Designing a minibinder against bacterial gluconokinase

This site on bacterial gluconokinase mixes nonpolar side chains with charged groups and exposed loop backbone. A binder has to cover the greasy surfaces while offering partners to the polar groups it takes out of water. All structures and outcomes here are computed predictions, untested by experiment.

Target sequence: MATPSDTKTDGADMIYILMGVSGSGKTTVGQLLAQRLGCGFHDADAFHSDANKAKMHAGVPLTDEDRWPWLAAMRAAIDAARAEGRTHVFTCSALRQAYRDRLTPPDGGVTFVFMKGDASLIGTRLSARTEHFFNPDLLQSQFDTLEEPSDALVLDIRQSPEALVATILQATVPQGAGAAR

Starting binder: MSEEERLAEMREIVEEMIDMAAEDPLFRSFAKYLERKYIKATTIEDLEEIKEDNYKAQWEVFS

In silico complex, binder last:
Amino acid sequence: MATPSDTKTDGADMIYILMGVSGSGKTTVGQLLAQRLGCGFHDADAFHSDANKAKMHAGVPLTDEDRWPWLAAMRAAIDAARAEGRTHVFTCSALRQAYRDRLTPPDGGVTFVFMKGDASLIGTRLSARTEHFFNPDLLQSQFDTLEEPSDALVLDIRQSPEALVATILQATVPQGAGAAR
Amino acid sequence: MSEEERLAEMREIVEEMIDMAAEDPLFRSFAKYLERKYIKATTIEDLEEIKEDNYKAQWEVFS
């Protein structure tokens, strides 16, 4: 087994998982963060099997048995990035602790970033989007299900995407490496 | 298959879909929305819209 080098930990070897309800800004902030770090980016929908896509197209709801392979595929991508020493940004609603546990390697090595906002703000943002499905009861279901993480970096989505990314970088990238000016 | 038989078959599919959504915490309140639409549904097009709403909701939650 190769020994990990701690000289590679200036924030470039970090796995970020932006989490939160639909409309919280996960994709926008995640893409900008990946751009600023010069690393790859994946939404969670990249990891659905063809079988799951077909079920959803047919109007057949996914079950827990369908969800675990989806989370496992994302976890495999996390493990691959870590093994290669790559920083990578993922988004995933990850509303329940059990989902976050399945994404987290046994030794840790991921940083959850919780995109926190109230239902009123998020509902307003979603209702203004013309190519997006908005339903207040779906949003309510997500808030009812949400188990707020105790070990995530919590962000206030009232801030701009640029301010949110700056906060993530300040919290996760060592400042002594050149944060001056 | 007659139009009436097609409608009845589609109703069974949508009812099962709504029942499954109602049993899942991720969709519980949304399932009530689907049921409200279902009560008013009279045509195959109405039922297809309910299926489409559920499809979009699935993608929204699992993306």

The binder has 63 residues and three helices. Each variant is made from, and compared with, the reference: the best design so far, initially the starting binder. Changes always refer to the binder, and target residues are identified as such.

1. The binder's terminal S63 only grazes target A44, D45 and S93. Is S63A an upgrade over the reference for binding? Prediction: No, it's a sideways move, and the reference stays. Alanine grazes the same residues, while binder E60 gains a hydrogen bond to target S22. The serine hydroxyl appears dispensable.

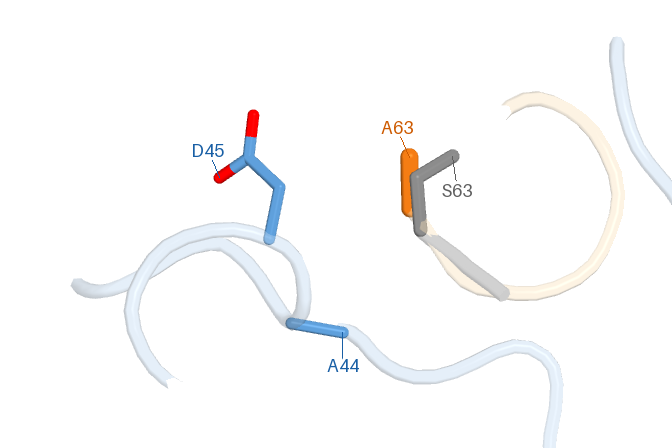
S63A beside target A44 and D45, with the old side chain gray, the new one orange and target residues blue. These views use one predicted model apiece and draw its polar contacts as dashes; the text goes by what most predictions agree on, which may be fewer bonds.

2. In helix 3, A57 rests against target F133 and L138. In the tail, F62 contacts target H48, L62, R67 and W70, and its backbone hydrogen-bonds to that histidine. What does A57V/F62Y do to binding? Prediction: It weakens binding, so the reference stays. The variant cannot be placed reliably on the target, leaving its contacts unknown. A branched valine or an added hydroxyl might crowd a snug site, but neither change can be blamed alone.

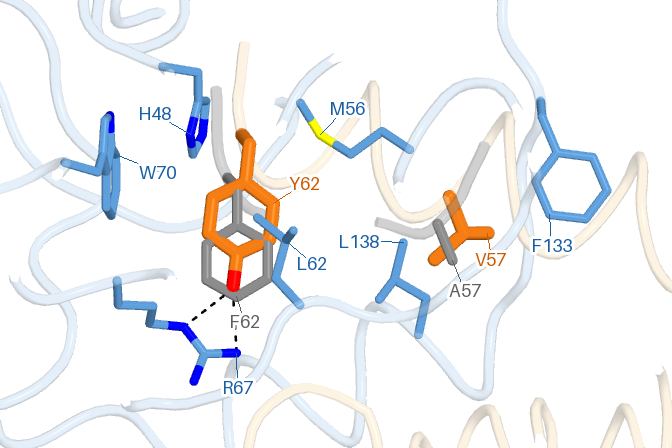
A57V/F62Y with target H48, L62, R67, W70, F133 and L138.

3. W59 in helix 3 lies against target D45 and M56. Does W59I render the binder less effective? Prediction: No, about equally effective, and the change is not kept. Isoleucine retains only target M56. Binder Y55 also loses its hydrogen bond to target H57, and binder Q58 its packing with target P61. The large indole ring seems unnecessary.

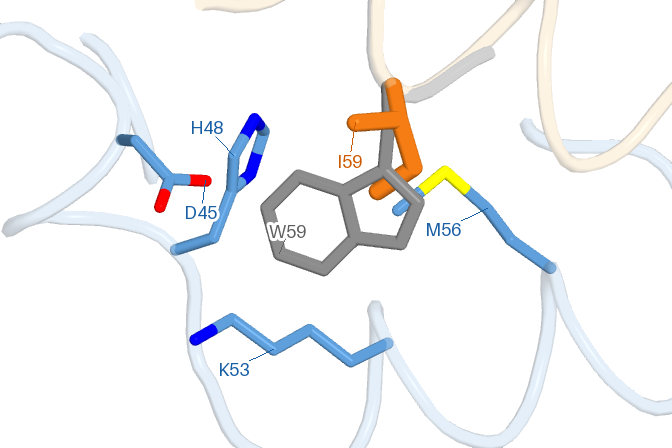
W59I with target D45, H48, K53 and M56.

4. In the first loop, L26 contacts target R67, Y99 and T145, and F27 contacts target L138. R36 in helix 2 forms a salt bridge with target D137. Is L26A/F27Y/R36M expected to enhance or reduce affinity? Prediction: Neither, so the reference stands. A26 and Y27 merely brush the target, and M36 has no lasting partner. Elsewhere, binder Y55 and E60 lose some contacts, while E60 and S63 gain hydrogen bonds to target S22 and S93, respectively. These gains may offset the losses.

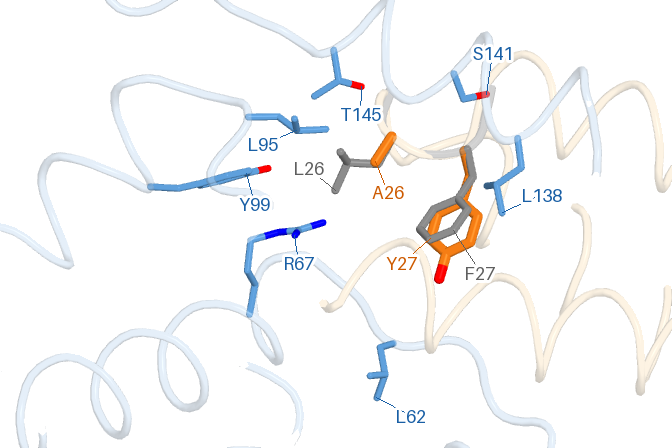
L26A/F27Y with target L62, R67, Y99, L138, S141 and T145.

5. T42, in the loop between helices 2 and 3, has no persistent target contact. Is T42K an upgrade for binding? Prediction: No, it's a sideways move, and threonine stays. Lysine finds no partner either, probably because this loop lies away from the interface.

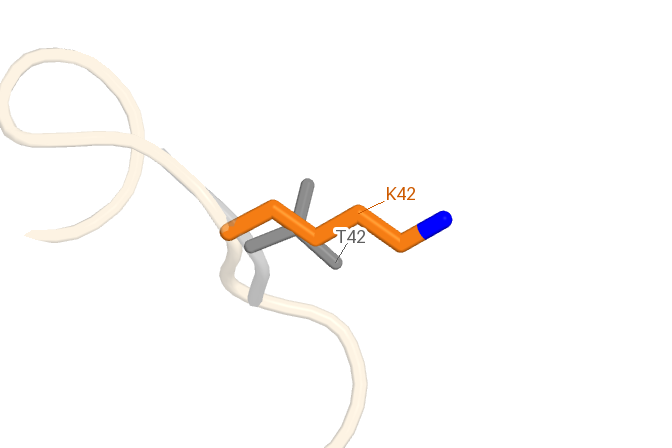
T42K, with no target residue near enough to be drawn.

6. E60 in helix 3 touches target S22, H132 and L138, hydrogen-bonding to the histidine and, through its backbone, to the serine. What does E60A do to binding? Prediction: Nothing notable, and the reference is unchanged. Alanine keeps only the backbone bond. Glutamate's contacts may do little more than repay the cost of taking its charge out of water.

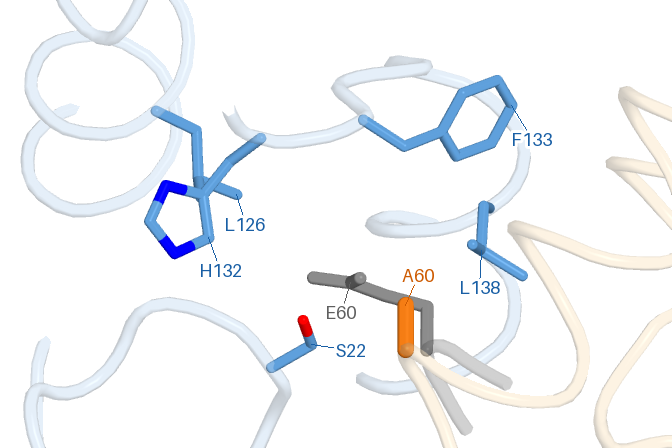
E60A with target S22, H132, F133 and L138.

7. M17 in helix 1 leans on target P61, and E60 again starts beside target S22, H132 and L138. Does M17L/E60A make binding less effective? Prediction: No, about equally effective, and neither change is kept. Leucine reaches target G59 as well as P61, binder N54 gains a hydrogen bond to the G59 backbone, and A60 retains just its backbone bond. Since E60A alone is neutral, leucine seems roughly equivalent to methionine here.

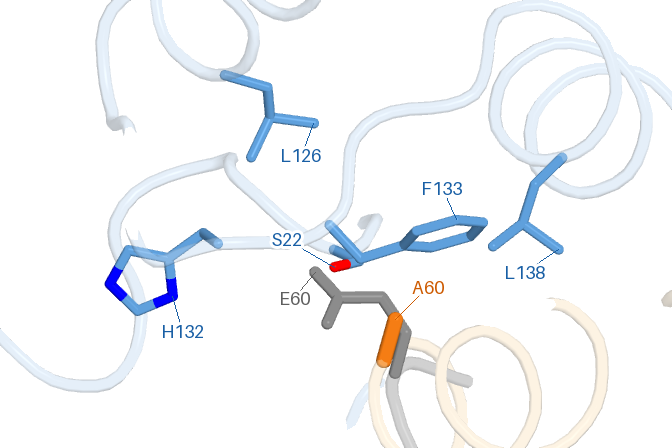
E60A with target S22, L126, H132, F133 and L138.

8. Loop residue L26 sits against target R67, Y99 and T145. Is L26M expected to be affinity-enhancing or affinity-reducing? Prediction: Neither, and leucine stays. Methionine gives up target R67, keeps the other partners and makes a backbone hydrogen bond to target T145. Together with the alanine in variant 4, this suggests a tolerant position.

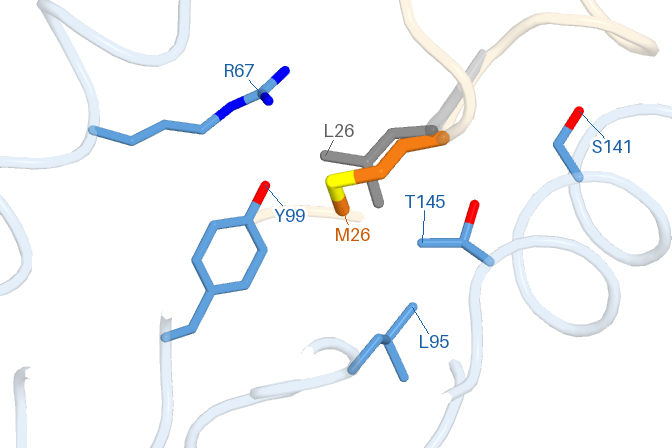
L26M with target R67, L95, Y99 and T145.

9. F30 in helix 2 nestles among target F133, N135 and L138, its backbone hydrogen-bonded to target S141. Is F30D an upgrade for binding? Prediction: No, it's a large downgrade, and phenylalanine stays. No dependable bound arrangement emerges. Aspartate probably fails by removing a broad nonpolar surface and putting a charge beside hydrophobic target side chains.

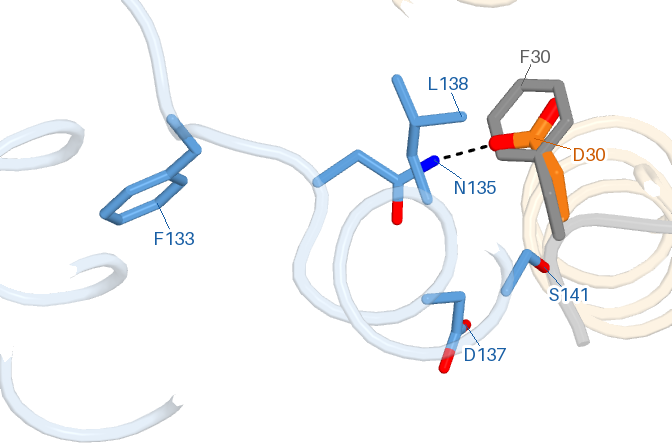
F30D with target F133, N135, D137, L138 and S141.

10. M17 contacts target P61 from helix 1. What does M17N do to binding? Prediction: It strengthens binding, and this variant becomes the reference. Asparagine keeps the proline contact and hydrogen-bonds to the backbone of target G59, although binder F62 loses packing with target H48 and L62. The amide plausibly satisfies a backbone group in a way that neither methionine nor leucine can.

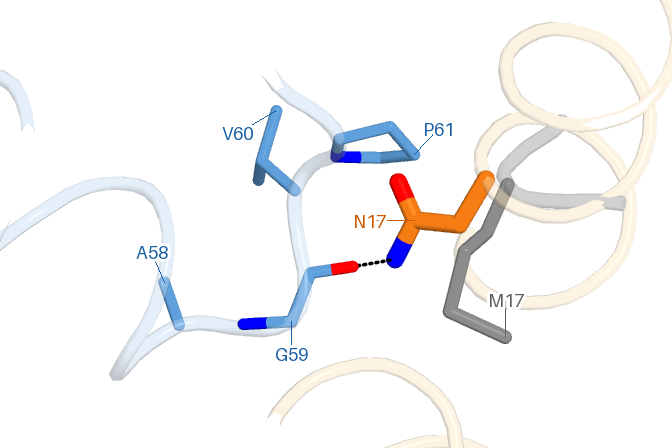
M17N with target A58, G59, V60 and P61.

11. In this reference, N54 of helix 3 also hydrogen-bonds to the backbone of target G59. Does N54I render the binder less effective? Prediction: No, more effective, and N54I is carried forward. Isoleucine lies against target G59 and P61. Binder N17 now touches target V60, whose backbone gains a hydrogen bond with binder Q58. With N17 already serving the glycine, nonpolar cover may be worth more than another amide.

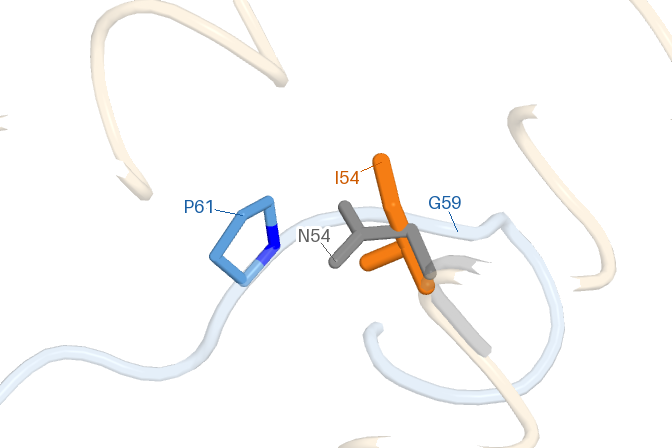
N54I with target G59 and P61.

12. S29 in helix 2 meets target D137, Q140 and S141, with a backbone hydrogen bond to the last. Is S29A expected to raise or lower affinity? Prediction: Neither, so the reference holds. Alanine preserves all these contacts, which suggests that they do not depend on the hydroxyl.

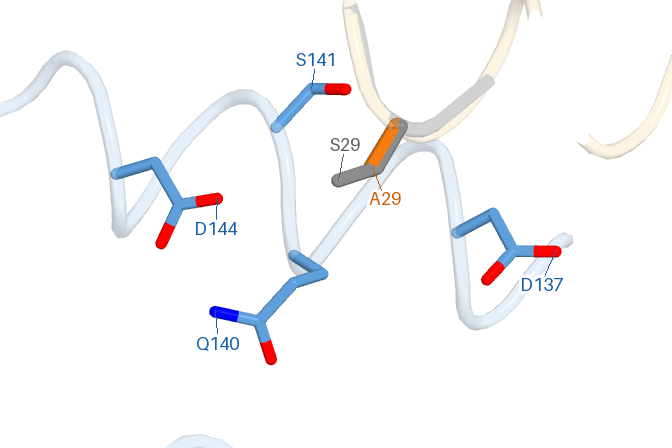
S29A with target D137, Q140, S141 and D144.

13. K51 in helix 3 skims target A58 and G59. Is K51V an upgrade for binding? Prediction: No, it's a sideways move, and the reference holds. Valine skims those residues and target H57, apparently too lightly to matter.

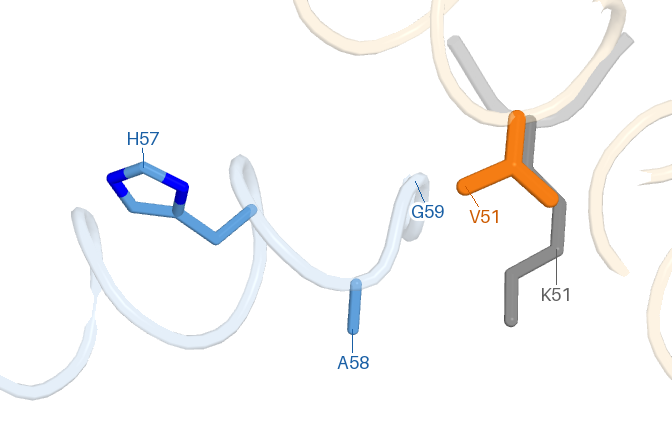
K51V with target H57, A58 and G59.

14. In helix 1, N17 hydrogen-bonds to the backbone of target G59, and both N17 and M20 contact target V60 and P61. I54 in helix 3 covers target G59 and P61. What does N17M/M20E/I54N do to binding? Prediction: It weakens binding greatly and is discarded. M17 keeps only the proline, which E20 and N54 scarcely reach. Binder Q58 loses its bond to target V60, though binder E60 gains packing with target S22 and L138. Undoing two favorable changes while placing a charge near nonpolar residues probably explains the loss, but their shares cannot be separated.

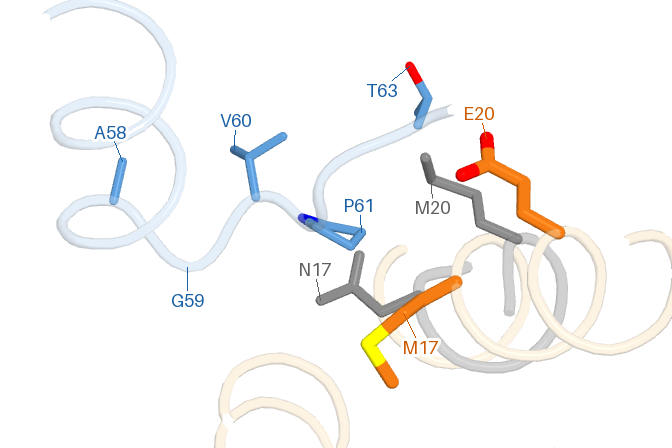
N17M/M20E with target A58, G59, V60, P61 and T63.

15. W59 in helix 3 contacts target D45 and M56. In this reference, tail residue F62 touches target L62, R67 and W70, with a backbone hydrogen bond to target H48. Does W59R/F62L make binding less effective? Prediction: No, more effective, and both changes enter the reference. Arginine forms a salt bridge with target D45. The new leucine keeps the backbone bond and packs against target L62 and W70. Charge pairing, an easier fit for leucine, or both could be responsible.

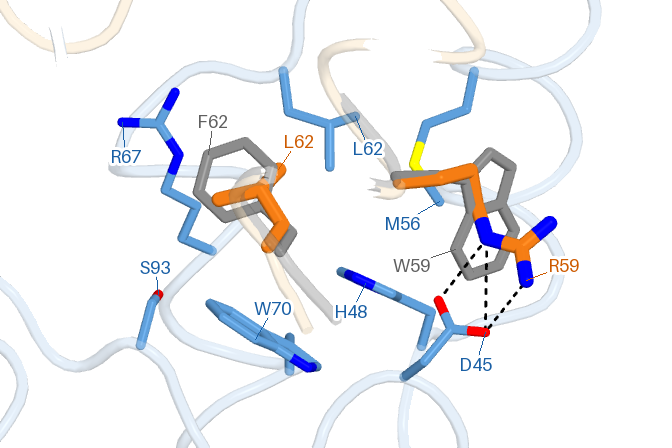
W59R/F62L with target D45, H48, M56, L62, R67 and W70.

16. M20 in helix 1 rests on target V60 and P61. Is M20T expected to enhance or reduce affinity? Prediction: Neither, and methionine stays. Threonine retains only the proline, so the valine contact seems to add little.

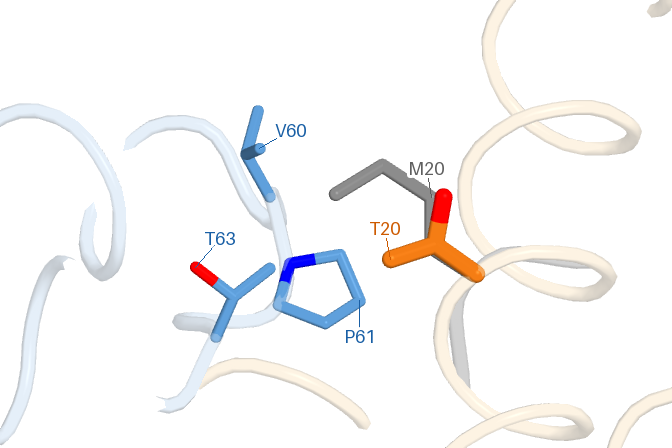
M20T with target V60, P61 and T63.

17. K51 in helix 3 still makes only glancing contact with target A58 and G59. Is K51R an upgrade for binding? Prediction: No, it's a sideways move and is not adopted. Arginine hydrogen-bonds to the backbone of target H57 and packs against target A58. The contacts do not explain why no gain follows.

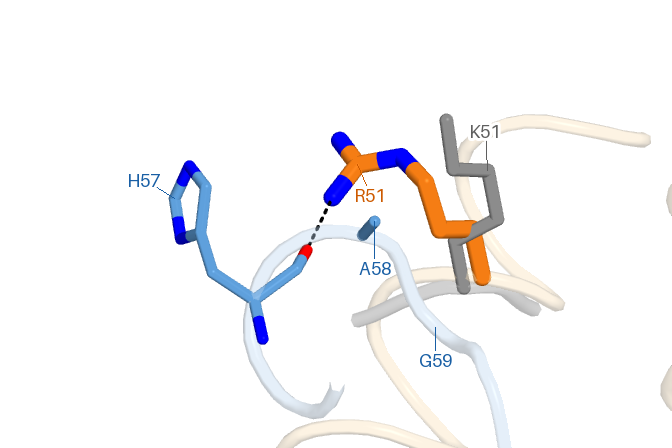
K51R with target H57, A58 and G59.

18. A21 in helix 1 hardly reaches target P61. S29 in helix 2 meets target D137, Q140 and S141, and K51 in helix 3 grazes target A58 and G59. What does A21L/S29A/K51V do to binding? Prediction: It strengthens binding, and all three changes are kept. Leucine settles against target P61, A29 preserves serine's contacts, and V51 remains peripheral. Binder R59 and L62 gain packing with target M56 and R67, respectively, while binder M20 loses target V60 and binder I54 loses target P61. Better cover of the proline by leucine is a plausible cause, since the other changes are neutral singly in an earlier reference, but A21L is never tried alone.

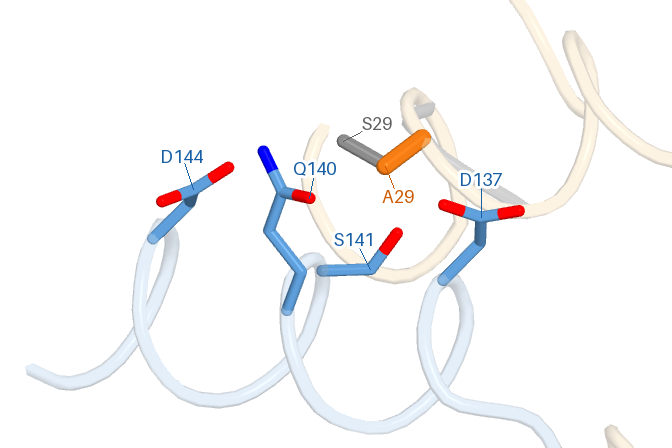
S29A with target D137, Q140, S141 and D144.

The best design overall is variant 18, which carries M17N/A21L/S29A/K51V/N54I/W59R/F62L and is predicted to bind far better than the starting binder.

Final sequence: MSEEERLAEMREIVEENIDMLAEDPLFRAFAKYLERKYIKATTIEDLEEIVEDIYKAQREVLS

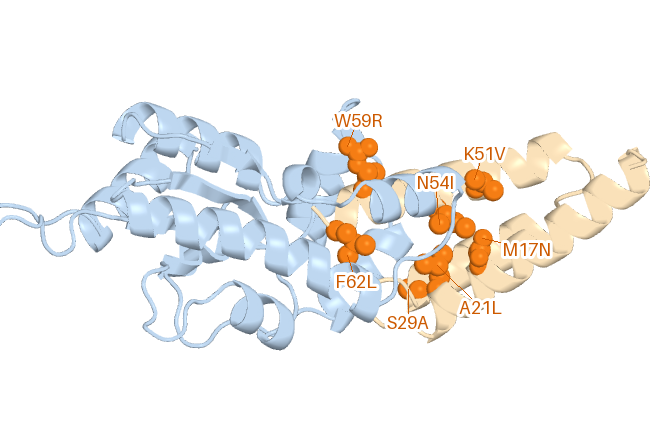
The whole final complex, with the target pale blue, the binder pale orange and side chains that differ from the start as orange spheres.

The predictions favor a binder that engages three areas of the target. At target F133 and L138, they favor a large hydrophobic side chain, phenylalanine, at binder position 30. Around target G59 to P61, they favor a short amide at binder position 17 to bond with the backbone, beside nonpolar cover from isoleucine at 54 and probably leucine at 21. Near target D45 and W70, they favor arginine at binder position 59 together with leucine at 62.

The modelled results argue against aspartate at binder position 30, the A57V/F62Y pair, and reverting 17 and 54 while adding glutamate at 20. Binder positions 26, 29, 42, 51, 60 and 63 tolerate the substitutions tried, and an extra contact there does not by itself bring better predicted binding.